# Mutating a minibinder against a phosphopantetheine-binding protein

The target was a phosphopantetheine-binding protein from Eubacteriales, possibly a single domain of it.

Target sequence: MLNDDKKCEVTESCQLSTTEQELIKIWGEDQIFDSDAIQVNDNFFELGGNSIIAIKIIVRIKTYFGIALSPKILFEAPTVAELATVVDRLIGPSDNLNKDEVREEFEI

Starting binder: SDDETIALERVVEVAENRDDIEKSASLLRDLKEENPKAYELAVKIKDDFPENDKEISEVLEKAIKIVNS

A model of the two together, with the target as the first chain:
Amino acid sequence: MLNDDKKCEVTESCQLSTTEQELIKIWGEDQIFDSDAIQVNDNFFELGGNSIIAIKIIVRIKTYFGIALSPKILFEAPTVAELATVVDRLIGPSDNLNKDEVREEFEI
Amino acid sequence: SDDETIALERVVEVAENRDDIEKSASLLRDLKEENPKAYELAVKIKDDFPENDKEISEVLEKAIKIVNS
């Protein structure tokens, strides 16, 4: 019976990680950047970013991912790809989550 | 921590009110009274911006001078 789509382990067909997709959405909020035009290697400042926008992005990352980043990180990792790597290291790939205690449910 | 989030949010409010330096200073004065640790973090955030992007750093510097005066 067809039940599960365990095919999504191959990330090459998706091009973008989940973190990268969410970061592109965050960068496109308020129409500051055209989210359809953001490439993962585009430099934030070359797209027209500035310090005000950088802080807003950091706050939104905290809201969405639950991690606190310094605005300085946007000056050190100014692309979606670089920033996603930083975010992924902080949130963890959830490899540890596959243990025993997986009873927590998010209902929100 | 929550102090970092509070500091970042207040810095955004200062940046959004950059045309009104008295309001920007009031926002920082209120932060200093309500959460001095977050105020110290906001002061450090001023230093996180490179010299070629001065919008927030200039507003924060002016507002901090008013708060300290």
């Amino acid at each position: 019976m067809l039940n599960d789509d365990k095919k999504c382990e191959v990330t090459e067909s998706c091009q973008l990680s989940t973190t990268e997709q969410e970061l592109i959405k965050i960068w496109g909020e308020d129409q500051i950047f055209d989210s359809d035009a953001i490439q993962v290697n585009d430099n934030f400042f070359e797209l027209g970013g500035n310090s005000i926008i950088a802080i807003k992005i950091i706050v939104r990352i905290k809201t969405y991912f639950g991690i606190a980043l310094s605005p300085k990180i946007l000056f050190e990792a100014p692309t979606v790809a670089e920033l996603a790597t930083v975010v992924d290291r902080l949130i963890g790939p959830s490899d540890n989550l596959n243990k025993d205690e997986v009873r927590e449910e998010f209902e929100i | 921590s929550d102090d970092e989030t509070i500091a970042l949010e207040r810095v955004v409010e200062v940046a959004e009110n950059r045309d009104d330096i008295e309001k920007s200073a009031s926002l920082l004065r209120d932060l200093k009274e309500e959460n001095p640790k977050a105020y110290e973090l906001a002061v450090k955030i001023k230093d996180d911006f490179p010299e070629n992007d001065k919008e927030i750093s200039e507003v924060l510097e002016k507002a901090i001078k008013i708060v300290n005066s």

All structures and binding effects here were computed, not measured.

## Design 1: binder position 52

With asparagine 52 mutated to tyrosine, binding was expected to stay about level with the starting binder. This loop residue had made no lasting contact, whereas the tyrosine lay against target Phe75. Binder Leu8 also traded target Ile58 for Ile55 and Val59. The new aromatic contact was apparently not enough, and the starting binder remained the incumbent, the best design so far.

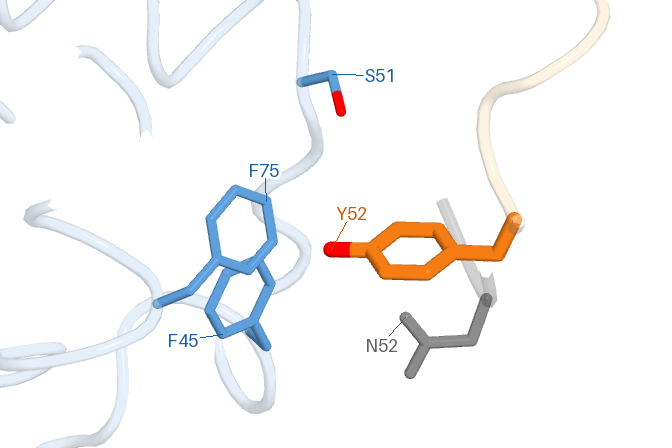
Asparagine 52 to tyrosine near target Phe45, Ser51 and Phe75, with the old side chain gray, the new one orange and target residues blue. Each close-up shows one of several predicted models, with close polar atoms joined by dashes; a bond that most other predictions lack is treated as absent in the text.

## Design 2: binder positions 11 and 12

Valine 11 to arginine with valine 12 to glutamine appeared strongly unfavorable to predicted binding. Both valines, in helix 1, had rested on target Ile55, and Val12 also on target Lys56. The mutant could not be placed reliably and was dropped. Long polar side chains probably suited this greasy surface poorly, though either mutation could have been responsible.

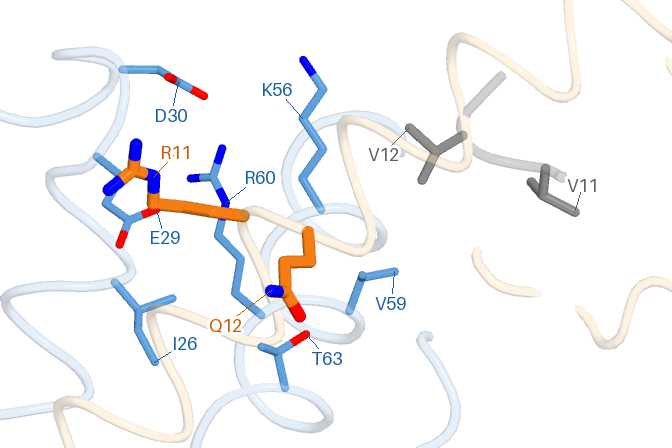
Valine 11 to arginine and valine 12 to glutamine, overlaid on the earlier pose, with target Ile26, Glu29, Asp30, Lys56, Val59, Arg60 and Thr63.

## Design 3: binder positions 41 and 52

With leucine 41 to tyrosine and asparagine 52 to tyrosine in place, the binder was predicted to bind better. Neither original residue had engaged the target consistently. Now Tyr41, in helix 3, met target Ile108, while Tyr52 lay against target Phe45 and Phe75. The pose shifted, and binder Glu4 and Leu8 reached target Ile108 too.

Since Tyr52 alone had been neutral, the gain seemed to need Tyr41, perhaps because its ring helped enclose the target's isoleucine. Whether it also needed Tyr52 was untested. This design became the incumbent.

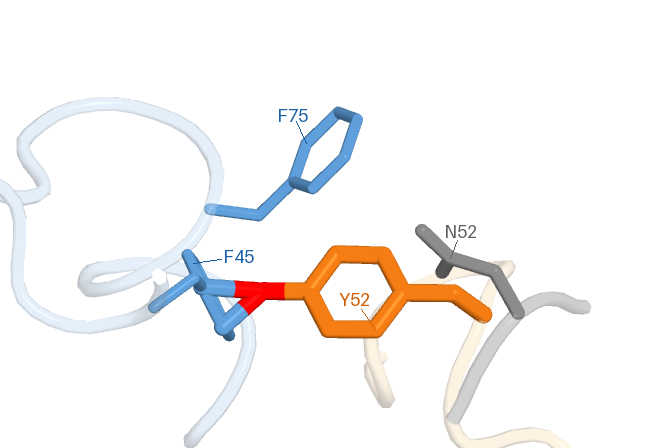
Asparagine 52 to tyrosine with target Phe45 and Phe75.

## Design 4: binder positions 4, 18 and 49

Glutamate 4 to isoleucine, arginine 18 to tryptophan and phenylalanine 49 to histidine together hurt computed binding badly. In the incumbent, Glu4 in helix 1 had touched target Ala68 and Ile108, and loop residue Arg18 had grazed target Ile52. Phe49, in helix 3, had nestled against target Ser51, Ile55 and Pro71. The mutant yielded no trustworthy pose and was discarded. A smaller, more polar ring at 49 was a plausible but unproven culprit.

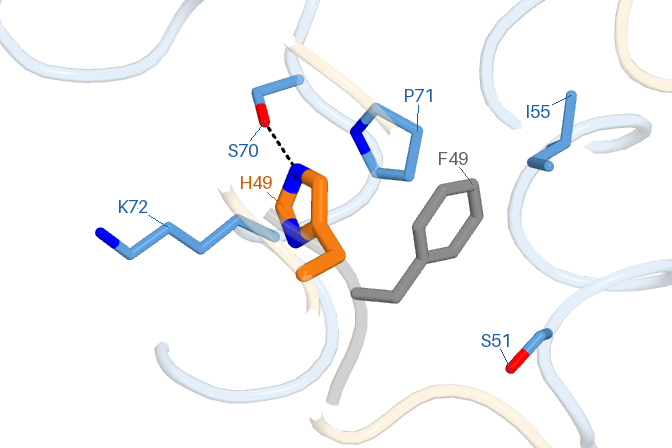
Phenylalanine 49 to histidine with target Ser51, Ile55, Ser70, Pro71 and Lys72.

## Design 5: binder positions 9, 41 and 52

For glutamate 9 to arginine, tyrosine 41 to isoleucine and tyrosine 52 to proline, the prediction was much weaker binding than the incumbent's. Glu9, in helix 1, had leaned on target Val59, Tyr41 on target Ile108, and Tyr52 on target Phe45 and Phe75. No dependable complex emerged, and the incumbent stayed. Losing both rings may have undone the earlier gain, and proline may have distorted the loop.

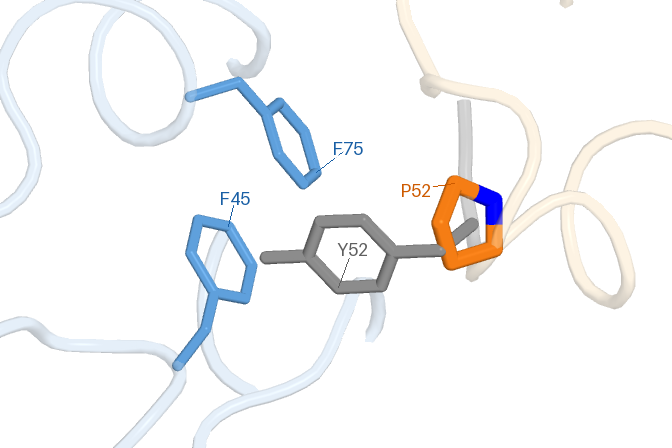
Tyrosine 52 to proline with target Phe45 and Phe75.

## Design 6: binder positions 15 and 41

Alanine 15 to threonine with tyrosine 41 to tryptophan read as a probable loss in predicted affinity. Position 15, in helix 1, still touched target Ile52, and position 41 still touched target Ile108. However, binder Glu4 left target Ala68, binder Ile45 left target Pro71, and binder Asp53 lost its hydrogen bond to the backbone of target Ser51. The added bulk may have nudged the binder out of place. Neither mutation was kept.

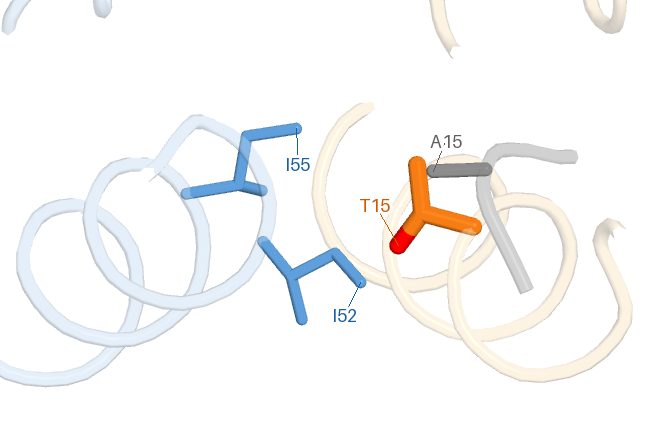
Alanine 15 to threonine with target Ile52 and Ile55.

## Design 7: binder positions 11, 16 and 53

Once valine 11 to arginine, glutamate 16 to tyrosine and aspartate 53 to leucine were introduced, binding was expected to fall steeply. Val11 had only brushed target Ile55, and Glu16, in helix 1, had formed a salt bridge with target Lys56. Loop residue Asp53 had hydrogen bonded to both the side chain and backbone of target Ser51, which a leucine side chain cannot do. With no credible pose, the blame could not be apportioned. The incumbent stood.

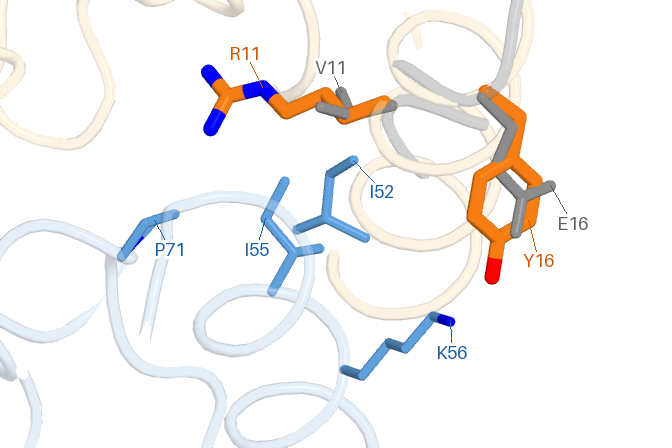
Glutamate 16 to tyrosine and valine 11 to arginine, overlaid on the earlier pose, with target Ile52, Ile55, Lys56 and Pro71.

## Design 8: binder position 9

Glutamate 9 to glutamine seemed inconsequential for modelled binding. The similarly shaped glutamine rested on target Val59 as glutamate had, suggesting that this contact did not need a negative charge. The incumbent retained Glu9.

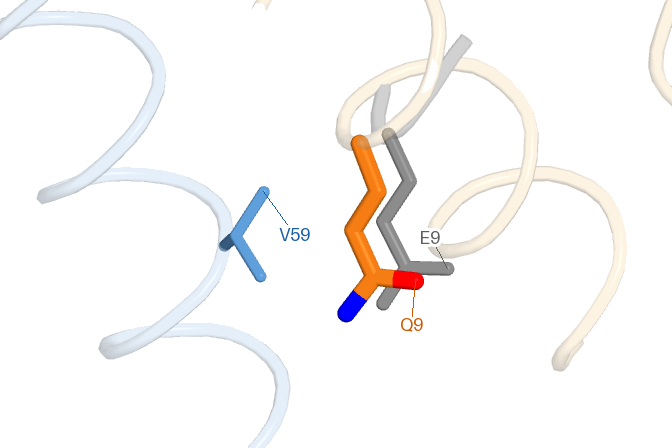
Glutamate 9 to glutamine with target Val59.

## Design 9: binder positions 12, 44 and 49

Carrying valine 12 to tryptophan, lysine 44 to asparagine and phenylalanine 49 to asparagine, the binder was predicted to bind far worse. Val12 had sat against target Ile55 and Lys56, while Lys44, in helix 3, had skimmed target Glu107 and Ile108. The mutant's placement was uncertain, and it was set aside. Tryptophan may have crowded helix 1, or asparagine may have failed to replace Phe49 against target Ile55 and Pro71.

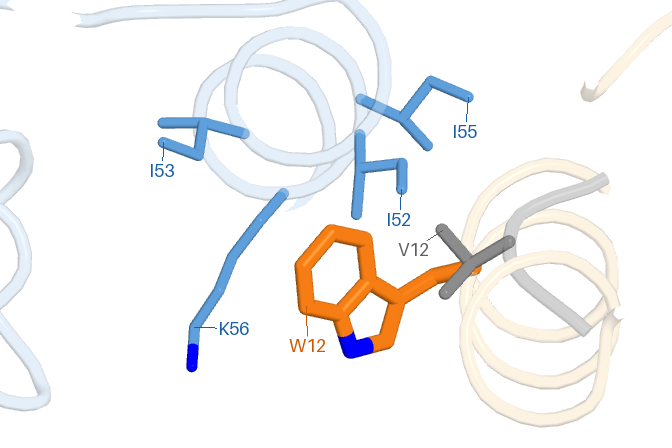
Valine 12 to tryptophan with target Ile52, Ile53, Ile55 and Lys56.

## Design 10: binder position 18

Arginine 18 to tyrosine neither clearly helped nor hurt computed binding. Arginine had scarcely reached target Ile52, and tyrosine found no stable partner, as might be expected at the rim of an interface. Binder Glu4 lost target Ile108, and hydrogen bonds from binder Thr5 to target Lys62 and from binder Asp53 to the target Ser51 backbone disappeared, apparently at little cost. Arg18 stayed.

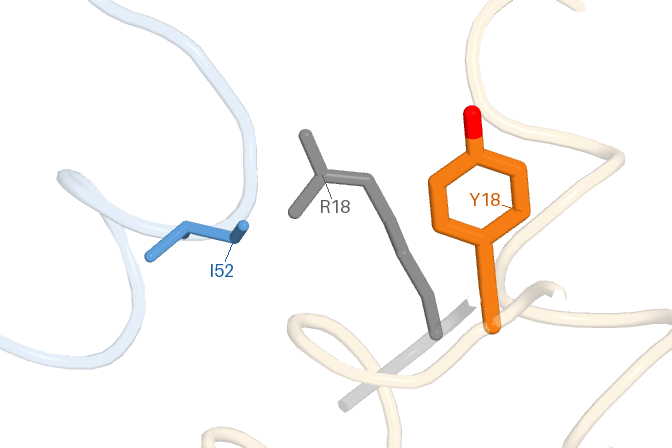
Arginine 18 to tyrosine with target Ile52.

## Design 11: binder positions 16, 41 and 53

For glutamate 16 to threonine, tyrosine 41 to serine and aspartate 53 to histidine, the computed verdict was greatly weakened binding. The mutations removed the charge paired with target Lys56, the ring on target Ile108 and the carboxylate that bonded to target Ser51. Any of these losses might have mattered, but no convincing pose was available to show which. The incumbent was unchanged.

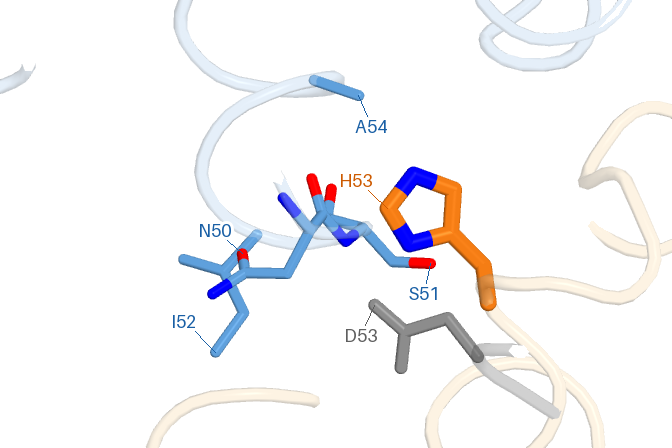
Aspartate 53 to histidine, overlaid on the earlier pose, with target Asn50, Ser51, Ile52 and Ala54.

## Design 12: binder position 16

Glutamate 16 to valine looked likely to lower predicted affinity. The salt bridge to target Lys56 vanished, and in a shifted pose the valine met target Lys62 instead. Binder Glu4 and Leu8 left target Ile108, and binder Thr5 lost its hydrogen bond to target Lys62. The cost may have come from this wider rearrangement as much as from the missing charge. Glu16 was retained.

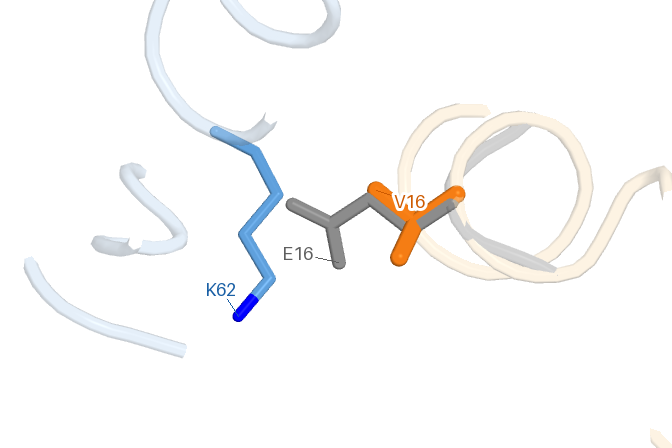
Glutamate 16 to valine with target Lys62, the old binder overlaid on the new pose.

## Design 13: binder positions 15 and 56

With alanine 15 to valine and isoleucine 56 to valine, binding was expected to remain roughly level. Val15 stayed on target Ile52, while Val56, in helix 4, kept target Ser51 and added Ile52. Binder Phe49 gained target Phe75 as binder Tyr52 lost it, and binder Glu4 and Leu8 lost target Ala68 and Ile108, respectively. Gains and losses perhaps cancelled, and the incumbent held.

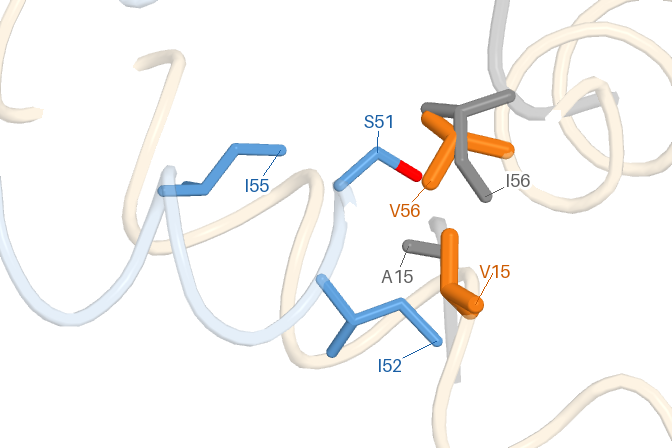
Isoleucine 56 to valine and alanine 15 to valine with target Ser51, Ile52 and Ile55.

## Design 14: binder position 56

Isoleucine 56 to leucine appeared favorable to predicted binding. Its own contact did not explain this, since leucine only grazed target Ser51, where isoleucine had packed. Elsewhere, binder Glu4 gained target Lys62, Val11 settled onto target Ile55, and Asp48 reached target Pro71. Binder Glu9 left target Val59, and binder Val12 and Glu16 both let go of target Lys56, so that salt bridge was evidently dispensable. Leucine's different branching may have reseated the helices. This design became the incumbent.

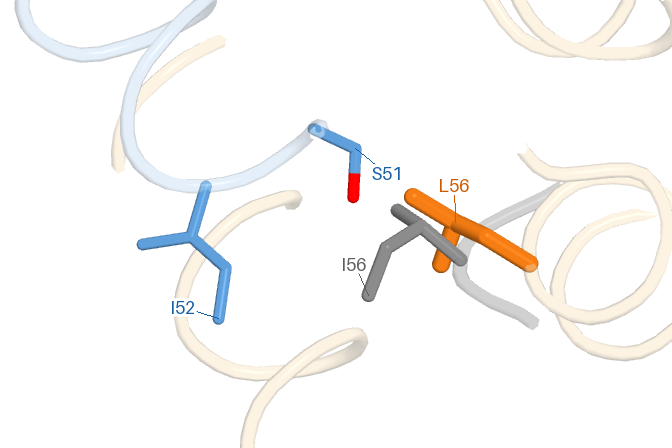
Isoleucine 56 to leucine with target Ser51 and Ile52.

## Design 15: binder positions 12, 50 and 51

With valine 12 to alanine, proline 50 to lysine and glutamate 51 to aspartate in place, the binder was predicted to bind better. Ala12 still touched target Ile55, and position 50, in helix 3, had no persistent contact before or after. Loop residue Asp51 stayed on target Phe75, though close to the like charge of target Glu76. Binder Thr5 gained target Val59, and binder Tyr52 gained target Ala54. A smaller residue at 12 may have allowed a snugger fit, but no mutation was isolated. All three entered the incumbent.

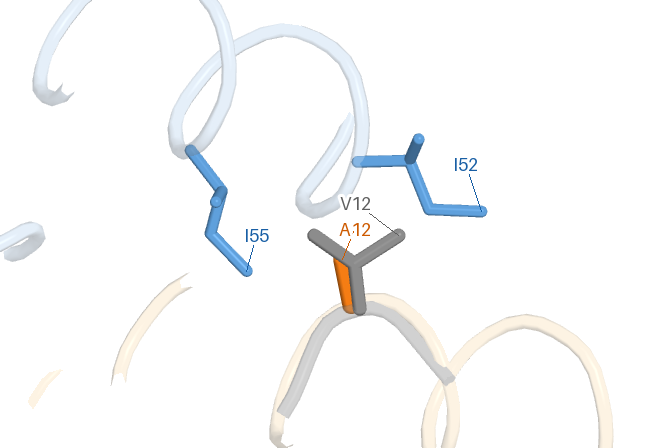
Valine 12 to alanine with target Ile52 and Ile55.

## Design 16: binder positions 12, 48 and 49

Alanine 12 to leucine, aspartate 48 to isoleucine and phenylalanine 49 to isoleucine together hurt modelled binding severely. Leu12 spread from target Ile55 onto Ile52 and Lys56. In helix 3, Ile48 kept target Lys72 and gained Ile108, but lost Pro71 and aspartate's hydrogen bond to target Ser70. Ile49 made none of phenylalanine's contacts.

Binder Asp2 gained a salt bridge to target Lys62, while binder Ser1 and Glu4 lost that lysine and binder Thr5 left target Val59. Hydrophobicity alone seemed a poor substitute for shape and hydrogen bonding, and these mutations were dropped.

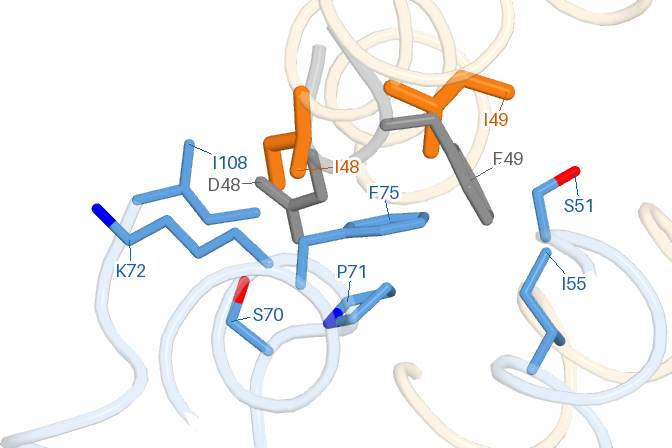
Aspartate 48 to isoleucine and phenylalanine 49 to isoleucine with target Ser51, Ile55, Ser70, Pro71, Lys72, Phe75 and Ile108.

## What the predictions favored

Design 15 was the best overall, with a confidently modelled interface and far better predicted binding than the starting binder. It carried the new residues Ala12, Tyr41, Lys50, Asp51, Tyr52 and Leu56.

Final binder: SDDETIALERVAEVAENRDDIEKSASLLRDLKEENPKAYEYAVKIKDDFKDYDKELSEVLEKAIKIVNS

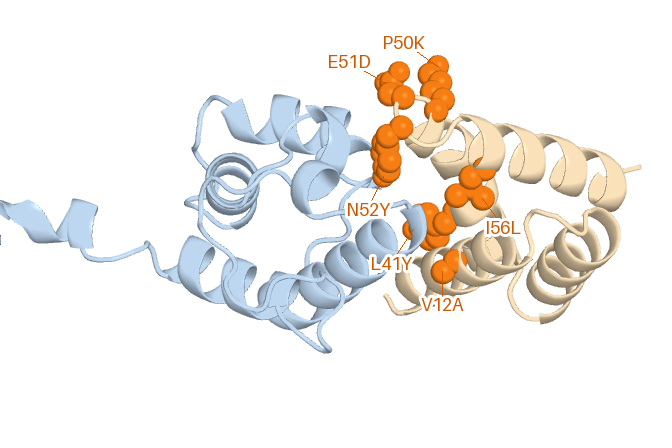
The final complex, with the target pale blue, the binder pale orange and side chains that differ from the start as orange spheres.

The predictions favored compact nonpolar side chains along binder helix 1. Leu8 lay among target Ile55, Ile58, Val59, Pro71 and Ile108, with binder Val11 and Ala12 on target Ile55 and binder Ala15 on target Ile52. Leucine was preferred at binder position 56, apparently for indirect reasons.

They also favored aromatic rings on the binder: Tyr41 against target Ile108, Phe49 against target Ser51, Ile55 and Pro71, and Tyr52 against target Phe45 and Phe75, where it also hydrogen bonded to the target Pro71 backbone. Short hydrogen bond acceptors completed the site, with binder Asp48 bonding to target Ser70 and binder Asp53 to target Ser51.

The binder changes to avoid were valine at 16, arginine at 11, residues larger than valine at 12, and replacement of Tyr41, Asp48, Phe49 or Asp53. Only the first was tested alone, so the others remained warnings drawn from combinations that the predictions disfavored.